Q: The target is a YhcH/YjgK/YiaL family protein from Aeromonas, possibly one domain of it: MIISDINRLDNLPHLRTVLQDVISIDLINLSSGEHLLEGQDLFLNRVSTTSRKVTGSKSEIHRDYIDIHLLLSGKETLGYCVKPATEAFMSNSAFNNDCELVEELVDEQFLTLNEKQFVIFYPGVWHRPMLTIDKISPIEKVVIKIHKNYIKK

The starting design is a 66-residue minibinder: GRRRISLQEIFNMGPKRLGSASLAFKFMRLVKREFSDDDDDDDDGLSVVISEEELESAYQRFVSSL

Computed backbone of the complex, before any changes:
Amino acid sequence: MIISDINRLDNLPHLRTVLQDVISIDLINLSSGEHLLEGQDLFLNRVSTTSRKVTGSKSEIHRDYIDIHLLLSGKETLGYCVKPATEAFMSNSAFNNDCELVEELVDEQFLTLNEKQFVIFYPGVWHRPMLTIDKISPIEKVVIKIHKNYIKK
Amino acid sequence: GRRRISLQEIFNMGPKRLGSASLAFKFMRLVKREFSDDDDDDDDGLSVVISEEELESAYQRFVSSL
């Protein structure tokens, strides 16, 4: 898990080029929904929504894709678990649509993104997006999805 | 003459002419690959140095390959 800013990509050598290319897109003006950039290897979801309270929300985990949550407008709190899921869980779970969900996490921590900040969740890291610790408010964001094998190539 | 043009500017010409964000992204990446100079100390990875003639030529080659 890495927290950074679109102005500090030099600190992320493995992701710098792909992120430079994606942030060059006029992201705020993309329509809501999925946008394929390089087939299934690189795509993004443009999200226009409102934040939510932790109560009743679900945390998510992915097996095959790196998630990069980049805030374009508003403020977003995300929950996460520092310990990765076990190899047994990752191997034995179905991951329908590359996703598993759970309501409760042990030792959940929270981070808050401001505009132009992002957080990177590698496969196996539980996270709970689109939260607020204050008032429910509008969020404009992208979730960049990078297949784990795309970076190794 | 050549000037420094942002990758966002290059991407933004794409949707009107190419009809999709995916094609505009591919064109932008092609221009970046063809016209980036690893010895350019001012290269922030978000721009290229290119002339309008070179950019239009790259566009025509890209469209012809579709």

Where do they meet?

A: On the target's helical stretch from Q20 to S24, neighboring I25, a strand carrying L36, L37 and E38, and nearby L42 and Y150. The binder uses its first two helices and a loop. Every structure and effect on binding here is computed, not measured. Each candidate is compared with the parent sequence, the best design so far.

Q: Take Q8S, P15L and S22Q. In the binder's first helix, Q8 rests on target S24 and P15 has no steady contact; in its second, S22 grazes target L36 and L37. Is this candidate worth pursuing?

A: Yes, it is predicted to bind better and becomes the parent sequence. S8 hydrogen-bonds to the backbone of target S24, Q22 packs against L36 and L37, and L15 stays clear. Glutamine's longer reach may help, though the three mutations share the credit.

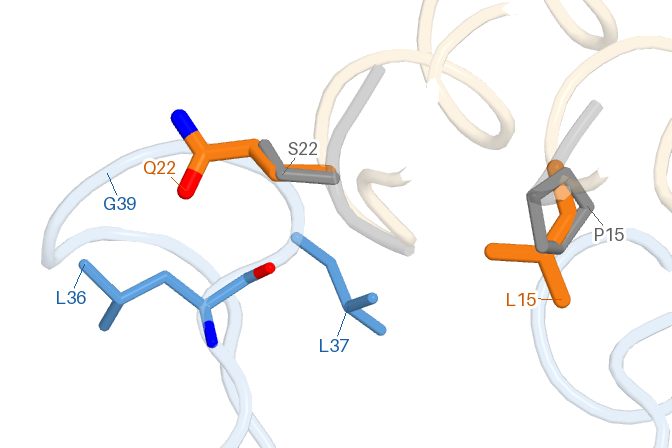
S22Q and P15L with target L36, L37 and G39; old side chains are gray, new ones orange and target residues blue. Dashes in these pictures mark polar contacts in a single prediction; the text follows the consensus of the predictions, so the two can differ.

Q: Now L7M, N12Q and R29Y. Binder L7 brushes target D21 and S24, and N12 brushes D26. In the second helix, R29 forms salt bridges with target D21 and E38 and a hydrogen bond with Y150. Which way does binding move?

A: Sharply downward, by prediction, with no reliable placement on the target. Tyrosine cannot pair with two carboxylates as arginine does, making R29Y a plausible cause.

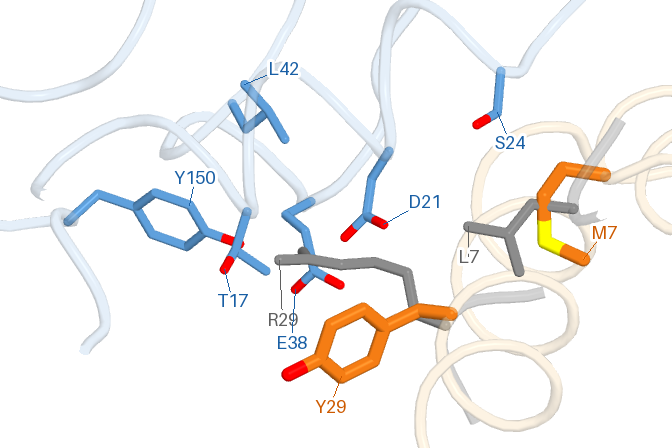
R29Y and L7M with target D21, S24, E38 and Y150.

Q: Assume R29Y comes with S8F and K26R instead. Binder S8 bonds to the backbone of target S24, and K26, in the second helix, has no steady partner. Is binding predicted to drop?

A: Yes, steeply, and again no credible complex emerges. The shared R29Y looks suspect, but phenylalanine also removes the serine's hydroxyl and may crowd the contact.

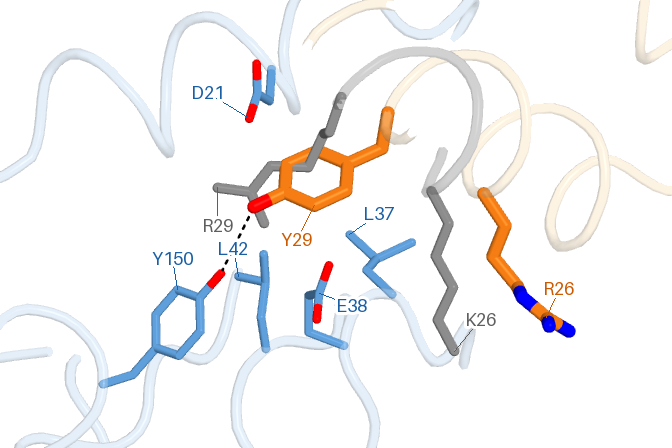
R29Y and K26R with target D21, L37, E38 and Y150.

Q: Can I order K26R, R29Q and L46V without losing binding? Besides the free K26 and salt-bridging R29, this changes the binder loop's L46, which lies against target Q20 and I23.

A: No, expect a large drop. Q29 keeps only a hydrogen bond to target D21, V46 merely skims Q20 and S24, and R26 grazes L37. Lost charge pairing and thinner packing could both contribute.

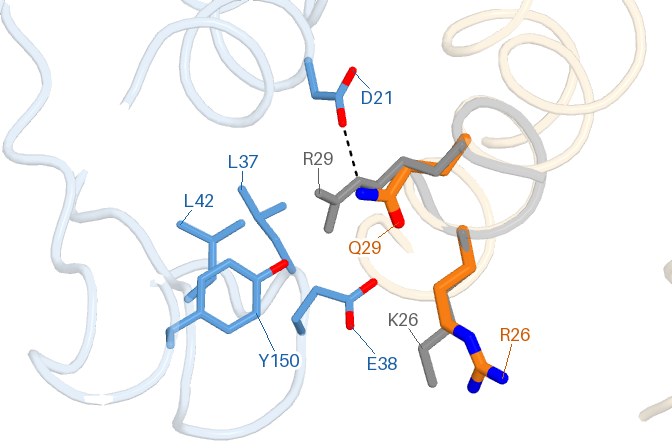
R29Q and K26R with target D21, L37, E38 and Y150.

Q: Are L7I and Q22N bad news? Binder L7 lightly touches target D21 and S24, while Q22 packs against L36 and L37.

A: Yes, predicted binding is far worse, and the binder's position becomes uncertain. Asparagine may be too short to cover the target's leucines, or beta-branched isoleucine may disturb the first helix.

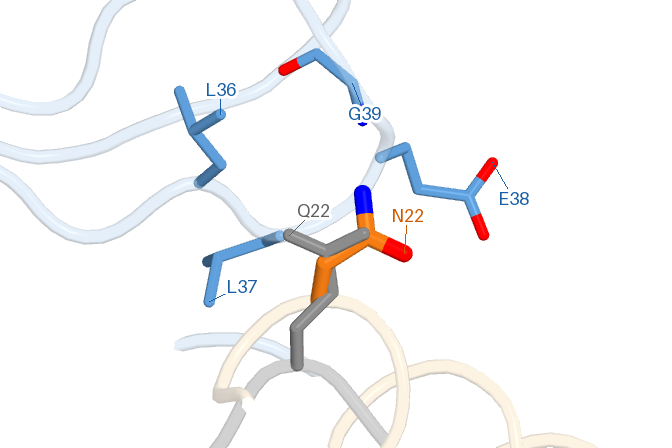
Q22N with target L36, L37, E38 and G39.

Q: Consider F25W, K26I and K32S in the second helix. Binder F25 nestles among target D21, V22, I25, L37, E38 and L42. K26 is free, and K32 has a salt bridge to target D21 and a hydrogen bond to Q20. Worth pursuing?

A: No, it is predicted to bind much worse, without a dependable pose. Tryptophan may overfill the largely hydrophobic patch, and serine gives up the salt bridge.

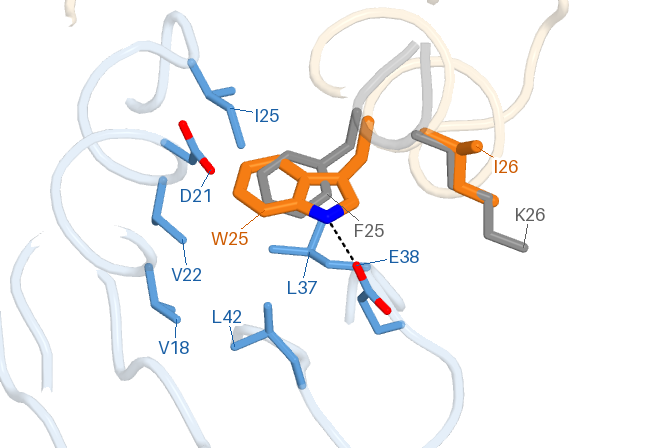
F25W and K26I with target D21, V22, I25, L37 and L42.

Q: What direction does binding take with K32M alone, replacing the lysine that engages target Q20 and D21?

A: Far downward in the prediction, with no convincing docked arrangement. Methionine is similarly long but uncharged, so the lysine's amino group seems to be what matters. Its loss could also explain the result with K32S.

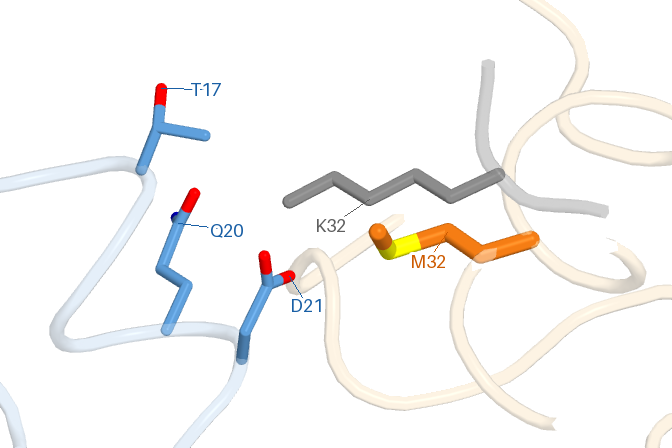
K32M with target T17, Q20 and D21.

Q: Suppose L46Y replaces the loop leucine resting on target Q20 and I23. Is binding predicted to fall?

A: No, it is predicted to rise, and L46Y enters the parent sequence. Tyrosine touches the same two residues, perhaps covering them better with its broad ring. Binder K32 loses its hydrogen bond to target Q20, suggesting that its salt bridge is the more important link.

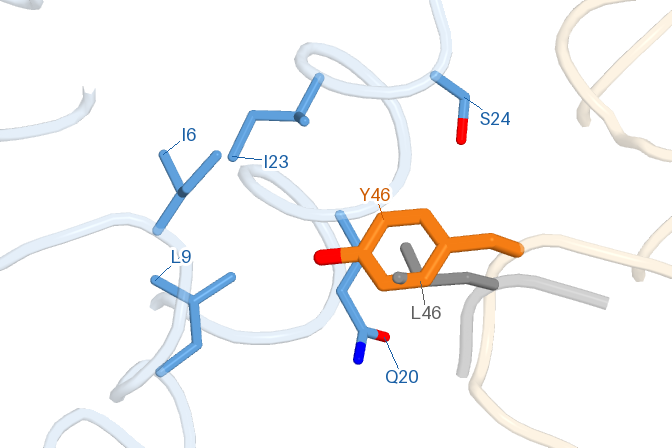
L46Y with target Q20, I23 and S24.

Q: Can I safely order M28R? This second-helix methionine lies against target D21 and S24.

A: No, predicted binding drops heavily. Yet R28 adds a salt bridge to target D21 and a hydrogen bond to S24. Binder S8 and Q22 gain backbone hydrogen bonds to target S24 and L36, and Y46 reaches S24. The contacts don't explain the loss; possibly a third positive charge crowds the site, beside R29 and K32.

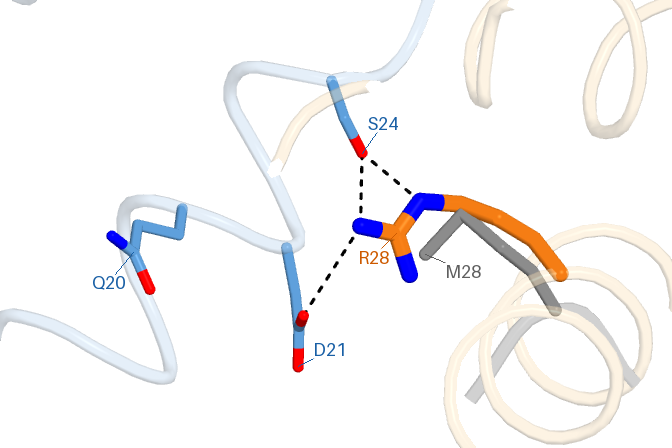
M28R with target Q20, D21 and S24.

Q: Is Y46H bad news, given that the tyrosine packs against target Q20 and I23?

A: Yes, the computed loss is large. Histidine keeps target I23 and hydrogen-bonds to S24 but leaves Q20, while binder S8 loses its bond to the S24 backbone. A smaller, more polar ring probably covers this surface less well than tyrosine.

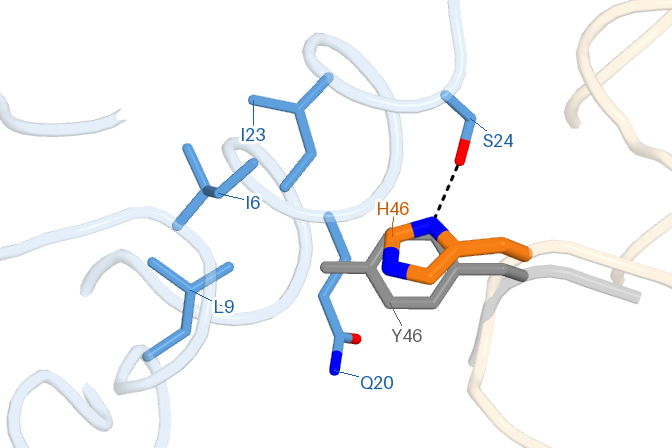
Y46H with target Q20, I23 and S24.

Q: Is Q22I with G45Y and Y46Q worth pursuing? Binder Q22 covers target L36 and L37; in the loop, G45 grazes target Q20 and Y46 covers Q20 and I23.

A: No, modelled binding is far weaker, and no trustworthy pose remains. Losing the ring at 46 fits the histidine result, but branching at 22 or bulk at 45 could hurt too.

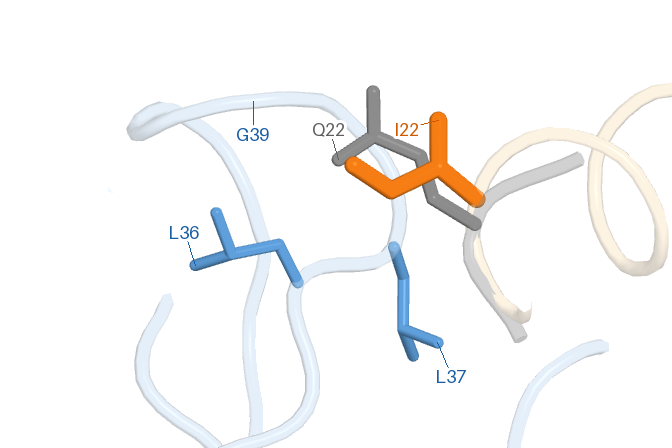
Q22I with target L36, L37 and G39.

Q: Which way does binding go with M28W, where methionine contacts target D21 and S24?

A: Steeply downward, as predicted, and the binder finds no clear seat. Tryptophan and arginine are both larger than methionine, so space against the target's helix may be limited.

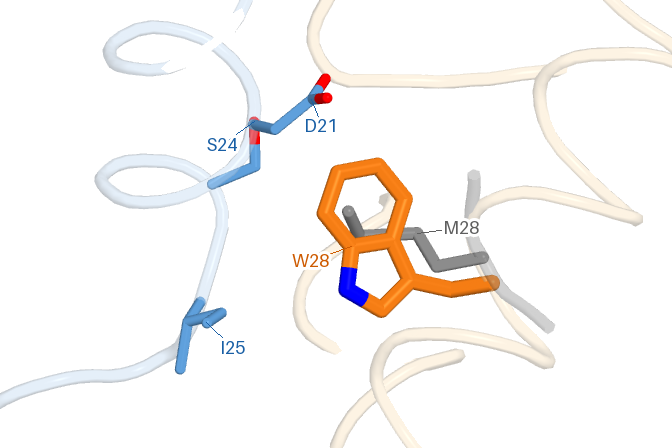
M28W with target D21, S24 and I25.

Q: Assume D42E and G45A in the binder's loop. D42 has no lasting contact, and G45 just brushes target Q20. Is a drop predicted?

A: No, a rise, and both mutations join the parent sequence. A45 packs against target Q20, while E42 comes near the like-charged target D10. Binder Q22 gains a backbone hydrogen bond to target L36, and S8 loses its bond to S24. Alanine's added methyl and reduced flexibility are the likelier help, though neither mutation appears alone.

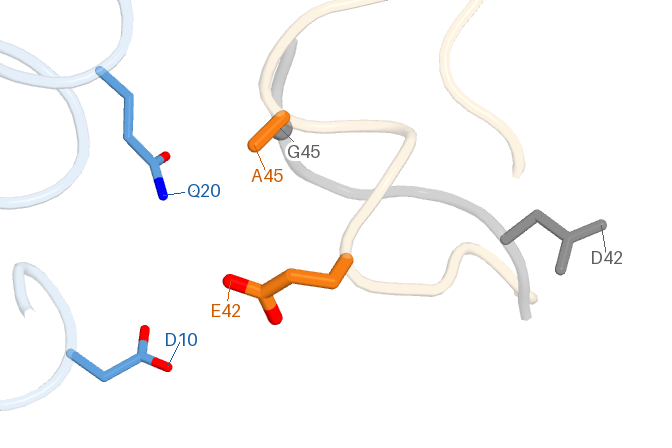
G45A and D42E with target D10 and Q20.

Q: Can I order F11M, A21I and F25D without worry? Binder F11, in the first helix, rests on target I25. A21, in the second, skims target H35, L36 and L37, and F25 fills the patch around V22, I25, L37 and L42.

A: No, expect much weaker binding. The binder shifts to a different pose: I21 meets target N45, V47, M130 and V143, and M11 grazes V47. D25 touches target N45 and bonds to the backbone of E34, close to its negative charge. Removing both aromatic rings, and offering a hydrophobic patch a carboxylate, probably undoes the original fit.

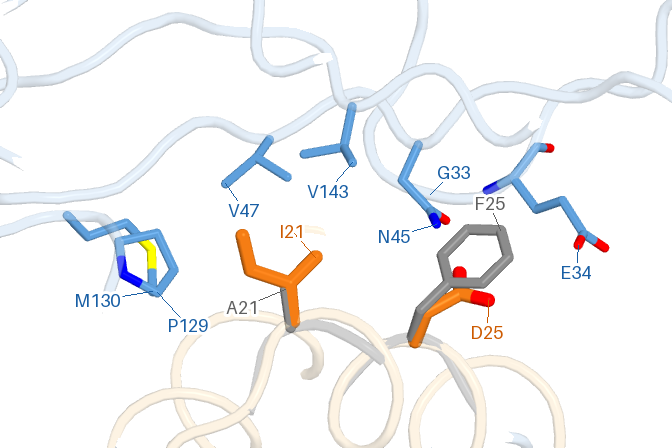
F25D and A21I with target E34, N45, V47, M130 and V143, the old binder laid onto the new pose.

Q: Are S6P, E9R and S57A bad news? They sit in the binder's first strand, first helix and third helix, all without steady target contact.

A: No, good news: predicted binding improves, and all three carry forward. The new residues also stay off the target. Binder S8 gains a backbone-to-backbone hydrogen bond with target S24, and F25 loses contact with E38. The cause is unclear, perhaps a steadier fold or a charge better suited to this acidic site.

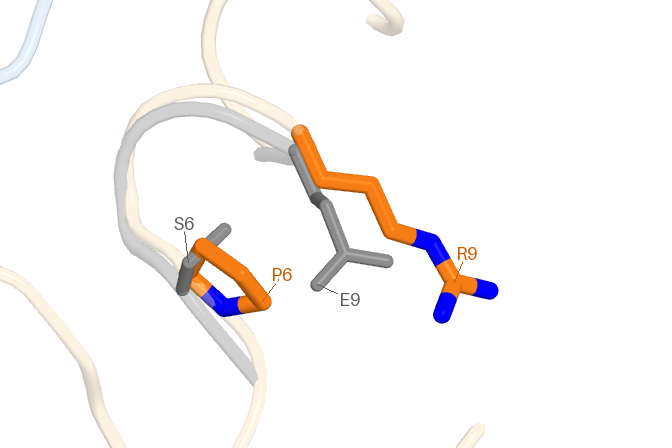
S6P and E9R, with no target residue near enough to draw.

Q: What about I50T, in the binder's second strand, with E52D and E53A in its third helix? None holds a target contact. Worth pursuing?

A: No, predicted binding is far worse. The replacements make no steady contacts either, so the interface offers no explanation. Threonine might weaken the binder's own packing, or aspartate its helix.

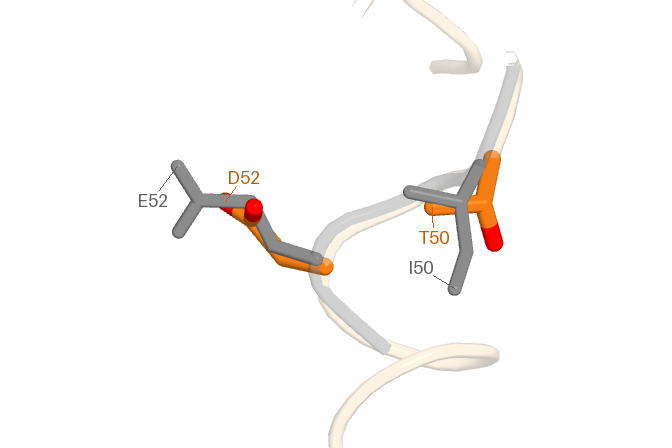
I50T and E52D, with no target residue within drawing range.

Q: For K16E, at a first-helix lysine with no steady target contact, which way does binding move?

A: Downward, according to the prediction. E16 also stays off the target, so contacts don't account for it. Extra negative charge may be unwelcome opposite an acidic site.

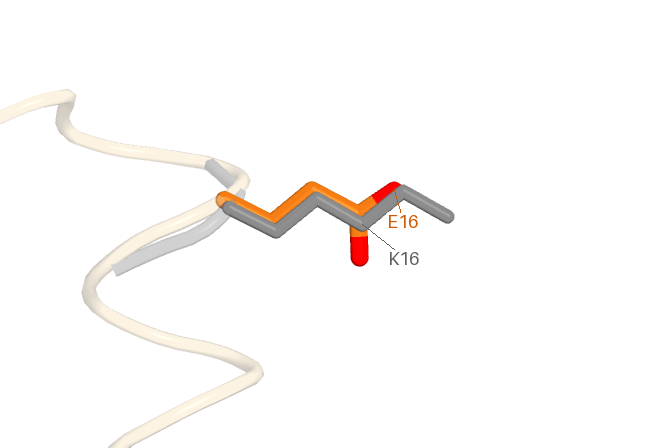
K16E, with no target residue close enough to show.

Q: Which design is best overall?

A: The one carrying S6P, Q8S, E9R, P15L, S22Q, D42E, G45A, L46Y and S57A. It is predicted to bind far better than the start, with a confidently modelled interface: GRRRIPLSRIFNMGLKRLGSAQLAFKFMRLVKREFSDDDDDEDDAYSVVISEEELEAAYQRFVSSL

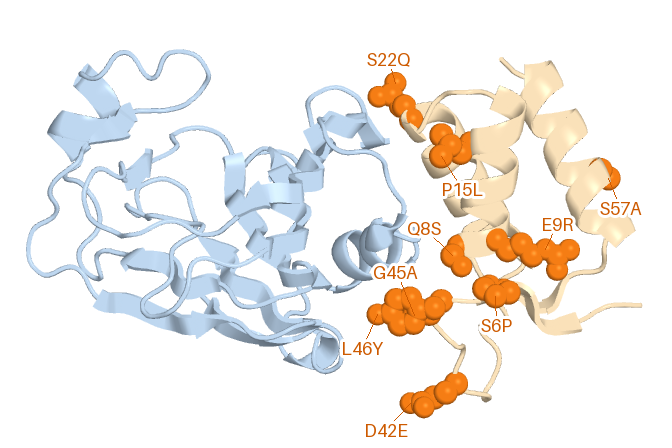
The final complex, target pale blue and binder pale orange, with side chains that differ from the start as orange spheres.

Q: What does this target want from a binder?

A: The predictions favor hydrophobic packing flanked by positive charge. Binder F25 covers target V22, I25, L37 and L42, with F11 also on I25. R29 pairs with target D21 and E38 and bonds to Y150, while K32 pairs with D21. Flexible, neutral M28 fits against target D21 and S24. Single mutations support K32 and M28; F11, F25 and R29 change only in groups, so their case is less direct.

Around the edges, the predictions favor a large aromatic at binder 46, over target Q20, I23 and S24. More tentatively, they favor alanine at 45 against target Q20, glutamine at 22 along L36, L37 and the G39 backbone, and L7 with a small S8 beside S24.

They argue against neutralizing binder 29 or 32, enlarging 28, replacing F25 with a charged or bulkier residue, shrinking Y46 and making 16 acidic. Extra contacts alone do not ensure better predicted binding, and positions away from the interface can matter too.